Nanobody swaps against a Bacteroidota tetratricopeptide repeat protein

The site on this Bacteroidota tetratricopeptide repeat protein posed a mixed problem. Its helices displayed nonpolar side chains among glutamates and an aspartate, so a binder had to cover greasy surface without stranding the acids away from water or polar partners.

Target sequence: MASFERIEQIKTFLEKTPEDAFLNYALAIEYIALNKDDEAKSIFVKLIEVQPDYFATYYHLAKLYEREANDSKAIATYEAGINVTKRLGEKHALSELSAALEELTF

Starting nanobody (VHH): QVQLQESGGGLVQAGGSLRLSCAASAANFRLYPMGWYRQAPGKERAAAAAATAGGFTFAADSVKGRFTISRDNAKNTVYLQMNSLKPEDTAVYYCAARDIERRGLRYWGQGTQVTVSS

Numbering runs sequentially along each chain, not by an antibody scheme. All structures and effects on binding were computed, not measured.

At the start, the binder's CDR2 loop lay across target I75, E79, I82 and L101, its framework met target F106, and its CDR3 arginines reached target E66, D71 and the backbone at the chain's end. This design served as the current lead until bettered.

Step 1 swapped two CDR2 rings, F56L and F58N. Binder F56 had rested on target E79, I82 and L101, and F58 on target L101, E102, T105 and F106. Modeling suggested a large loss of affinity. No reliable complex emerged, perhaps because a small amide at 58 could not cover so broad a patch.

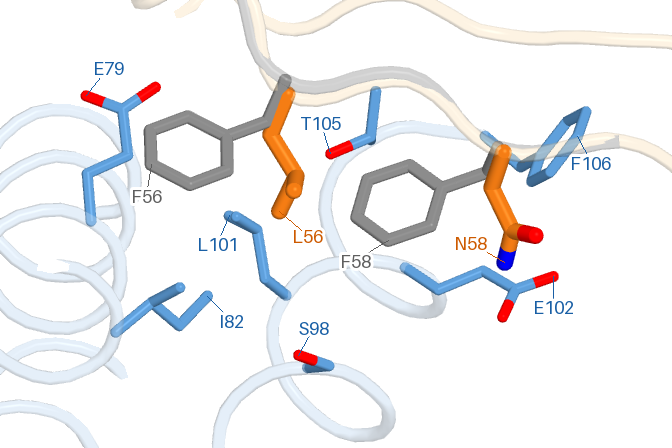
F56L and F58N near target I82, L101 and F106, with old side chains gray, new ones orange and target residues blue. In every panel, a dashed line is a polar contact in that particular model; only those that persist from model to model count as bonds in the text.

Step 2 combined A51I and F56E in CDR2. Binder A51 had only grazed target T105, while F56 lay against target E79. Binding was presumably much reduced. The pose was uncertain, and repulsion between the new glutamate and target E79 was a plausible cause.

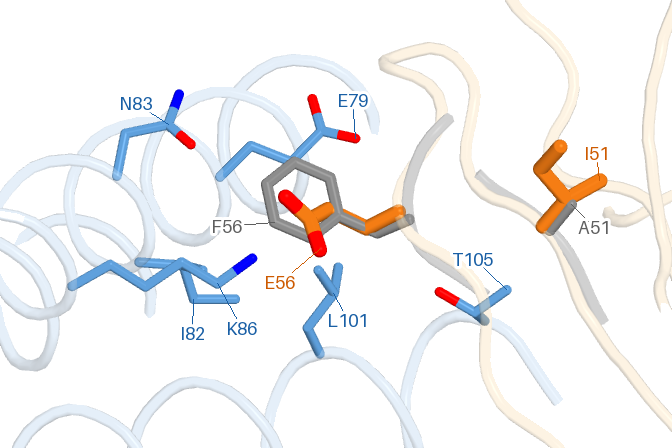
A51I and F56E near target E79, I82 and T105.

Step 3 paired T52N with F58I. In CDR2, T52 had hydrogen-bonded to target E79 and touched target I75, sharing target L101 and T105 with binder F58. Relative to the current lead, this was predicted to be a far poorer binder. It found no dependable placement, leaving the two swaps' effects unresolved.

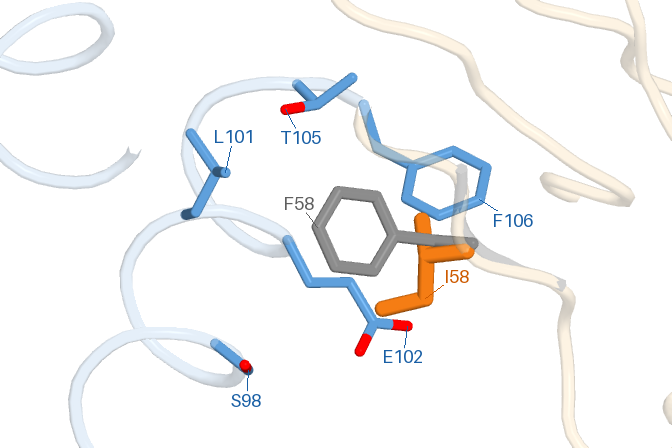
F58I near target L101, E102 and F106.

Step 4 made A50Q in CDR2 and R98L in CDR3. Binder A50 had touched target T105 and F106; R98 had a salt bridge to target D71 and hydrogen bonds to the target backbone at L104 and F106. The modelled variant appeared to underperform the current lead badly. Its pose was unsettled, possibly because leucine could make none of those polar bonds.

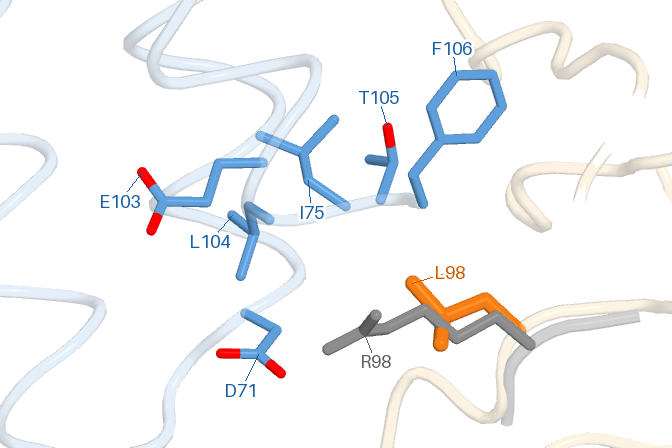
R98L near target D71, L104 and F106.

Step 5 tried A51N and F56R, where the alanine had brushed target T105 and the ring had covered target E79, I82 and L101. Predicted affinity fell sharply. No credible complex formed, suggesting that a positive charge near target E79 might not replace nonpolar packing.

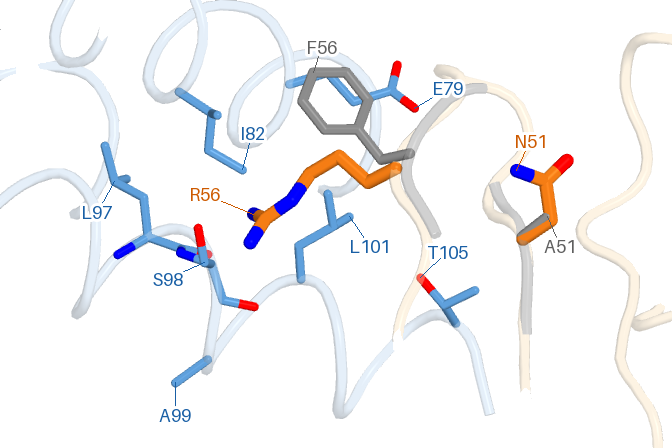
A51N and F56R near target E79, I82 and L101.

Step 6 made R98K and I100T in CDR3. Binder R98 had linked target D71 with the target's terminal backbone, and I100 had skimmed target S72. Modeling suggested that the binder gained affinity, and it became the current lead. K98 kept the backbone hydrogen bonds, and T100 settled against target S72. Salt bridges from binder 98 to target D71 and binder R103 to target E66 disappeared, so the smaller, polar threonine may have compensated, though neither swap was tested alone.

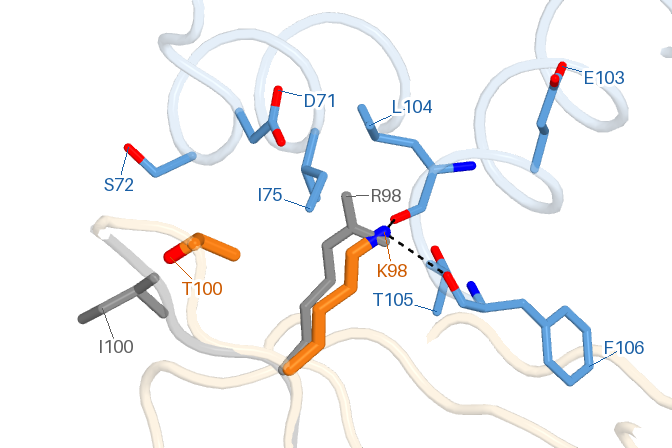
R98K and I100T near target D71, S72, L104 and F106.

Step 7 introduced T52Y and F58G, replacing the hydroxyl bonded to target E79 and the ring over target L101 and F106. Binding was expected to be greatly reduced. No pose could be trusted; tyrosine may have crowded one spot while glycine emptied another.

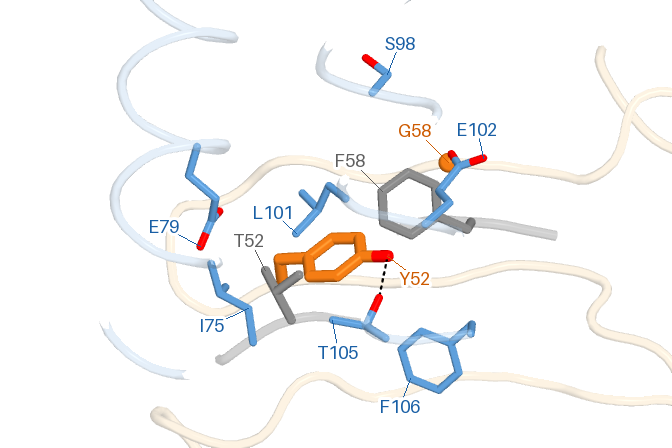
T52Y and F58G near target I75, E79, L101 and F106.

Step 8 tried K98E and T100P, at residues that had met the target's terminal backbone and S72, respectively. The swaps made a far poorer predicted binder than the current lead. Placement was unreliable, plausibly because glutamate faced target D71 and proline constrained the loop.

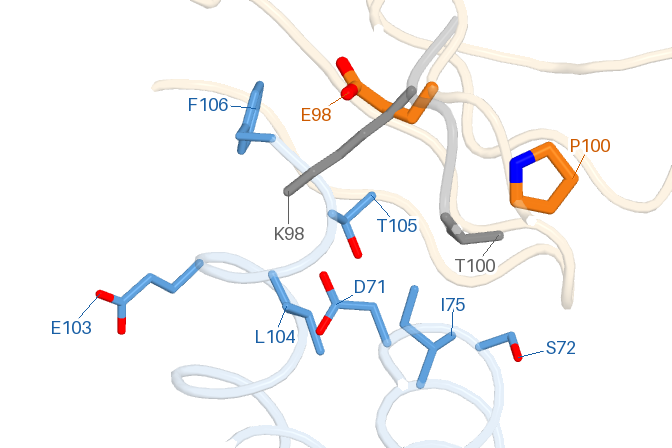
K98E and T100P near target D71, S72 and L104.

Step 9 joined P33N in CDR1 with F58V. Both old residues had leaned on target T105, the ring also reaching target L101, E102 and F106. In the model, the variant fell far short of the current lead. It had no convincing pose, perhaps from lost nonpolar coverage.

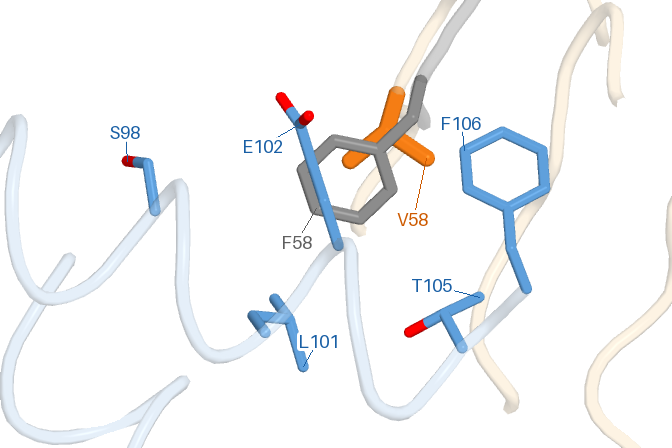
F58V near target L101, T105 and F106.

Step 10 made A53G and F56I in CDR2. Binder A53 had no lasting contact, while F56 covered target E79, I82 and L101. Predicted affinity went up, and both swaps were carried forward. I56 held target I82 and L101, G53 grazed target E79, and binder F58 gained target S98. A branched aliphatic side chain apparently sufficed at 56, and glycine may have let the loop settle.

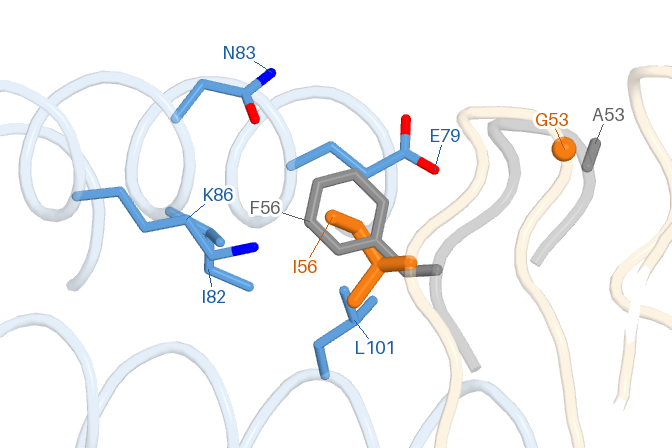
A53G and F56I near target E79, I82 and L101.

Step 11 paired G54R with T100L. In CDR2, the G54 backbone had hydrogen-bonded to target E79, while T100 lay against target D71 and S72. Modeling suggested that much affinity was lost. R54 formed a salt bridge with target E79, as did binder K98 with target D71, but L100 scarcely reached target S72 and packing on target S98 and T105 thinned. The new charge pairs seemingly could not offset a poorer fit.

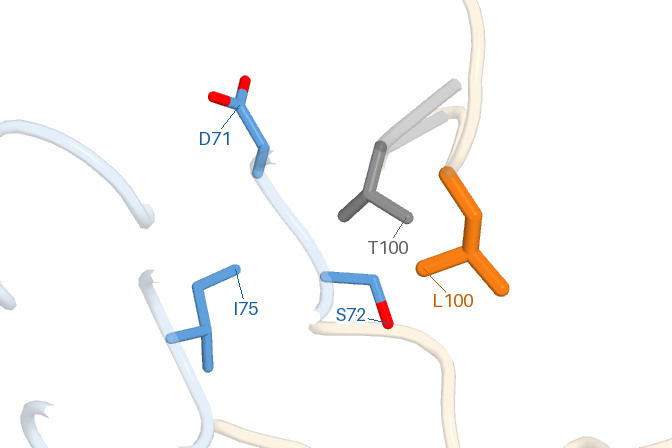
T100L near target D71, S72 and I75.

Step 12 combined A50D and G54R, where alanine had met target T105 and F106 and glycine had bonded to target E79. Computed binding was much reduced. No secure pose resulted, and burying aspartate against target F106 was a likely cost.

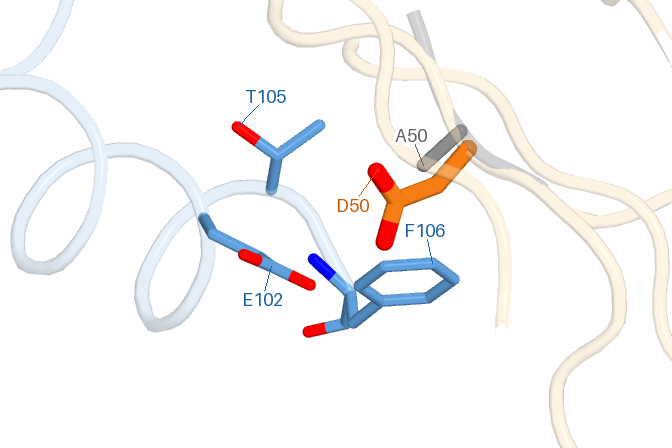
A50D near target E102, T105 and F106.

Step 13 made T52Y and R103A. Binder T52 had bonded to target E79; R103, in CDR3, had engaged the target's E66 backbone, A69 and D71 carboxylate. Relative to the current lead, the predicted binder was far poorer. Its placement was doubtful, possibly because both loops lost polar anchors.

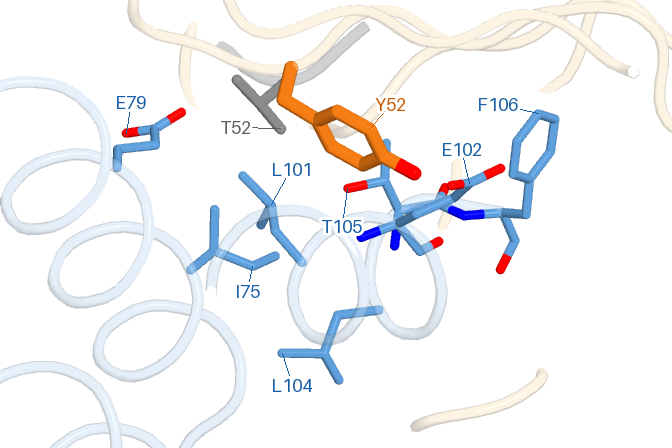
T52Y near target I75, E79 and L101.

Step 14 tried G53R and F58M. Glycine had brushed target E79, and the ring had spanned target S98, L101, E102, T105 and F106. The modelled variant appeared to trail the current lead by a wide margin. With no reliable complex, one guess was that flexible methionine could not stand in for a flat ring.

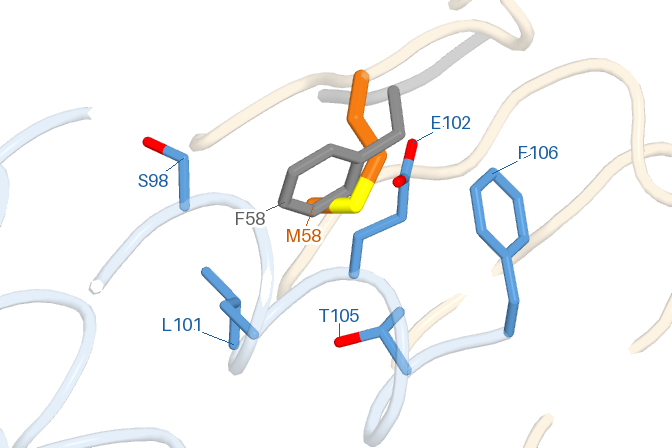
F58M near target S98, L101 and F106.

Step 15 made P33V in CDR1 and R106I in CDR3. Proline had rested on target T105, and binder R106 had hydrogen-bonded to the backbone of target F106. Predicted affinity rose, and this became the current lead. V33 kept target T105, while I106 made no steady contact. Binder T100 gained a backbone-to-backbone hydrogen bond with target S72 and packing on target I75, although binder T52 and F58 left target T105, and F58 also left target S98. The nanobody may have shifted to seat CDR3 better.

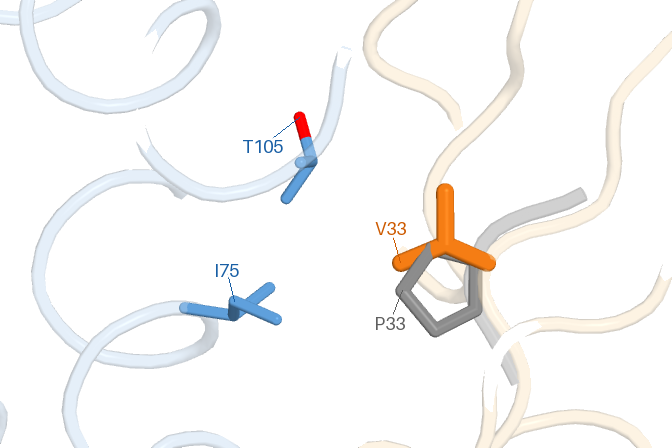
P33V near target I75 and T105.

Step 16 paired G54L with K98Q. Glycine had bonded to target E79, while lysine by then only skimmed target L104 and T105. Modeling suggested a steep loss of affinity. L54 pressed on target E79 without the hydrogen bond, Q98 bonded to the backbone of target L104, and binder T52 lost target I75. A side chain at 54 may have displaced CDR2, though losing the charge at 98 could also have mattered.

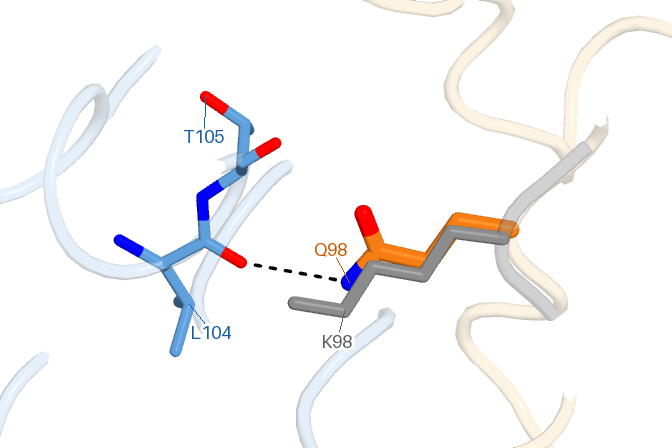
K98Q near target L104 and T105.

Step 17 combined A50I and R103K. Alanine had touched target F106, and arginine had held target E66, A69 and D71. Predicted binding was roughly maintained, and the current lead stayed. I50 still met target F106, K103 hardly reached target D71, and binder F58 regained target S98. Added packing may have balanced the lost polar contacts.

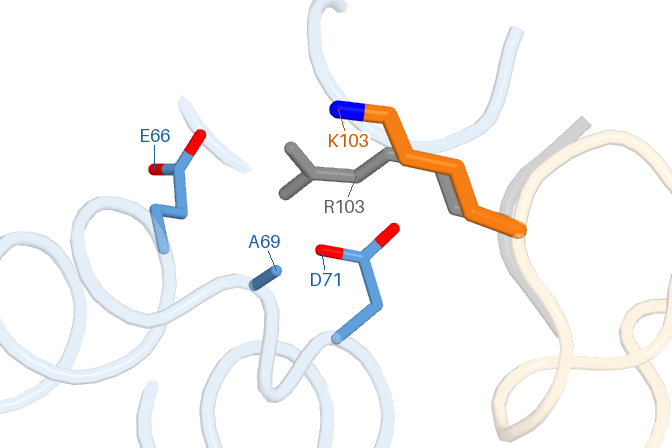
R103K near target E66, A69 and D71.

The best design came from step 15, carried P33V, A53G, F56I, R98K, I100T and R106I, and was predicted to bind far better than the start.

Final sequence: QVQLQESGGGLVQAGGSLRLSCAASAANFRLYVMGWYRQAPGKERAAAAAATGGGITFAADSVKGRFTISRDNAKNTVYLQMNSLKPEDTAVYYCAAKDTERRGLIYWGQGTQVTVSS

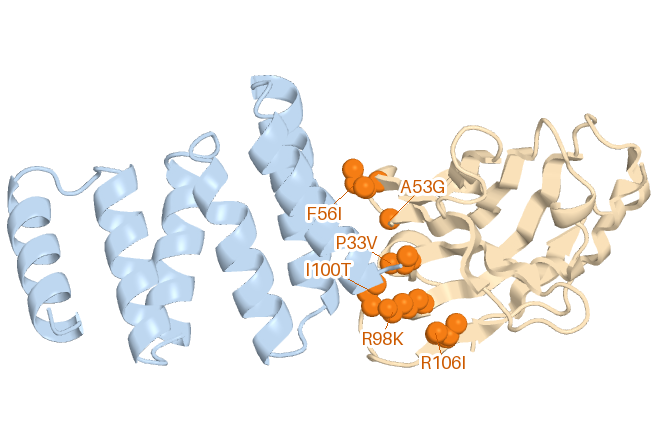
The final complex, with the target pale blue, the binder pale orange and side chains that differ from the start as orange spheres.

Since swaps came in pairs, preferences at single positions remained inferences. The predictions favored a nonpolar binder face over target I82, L101, T105 and F106: phenylalanine at 58, isoleucine at 56, valine at 33, and alanine or isoleucine at 50. They favored small hydrogen-bonding residues alongside it, with binder T52 and G54 meeting target E79 and binder T100 meeting target S72. Lysine or arginine at binder 98 and 103 suited the acidic surroundings, although extra salt bridges did not ensure a gain. The predictions disfavored every variant that replaced binder F58, T52 or G54, put a charge at 56 or a polar group at 50, or removed the positive charge at 98.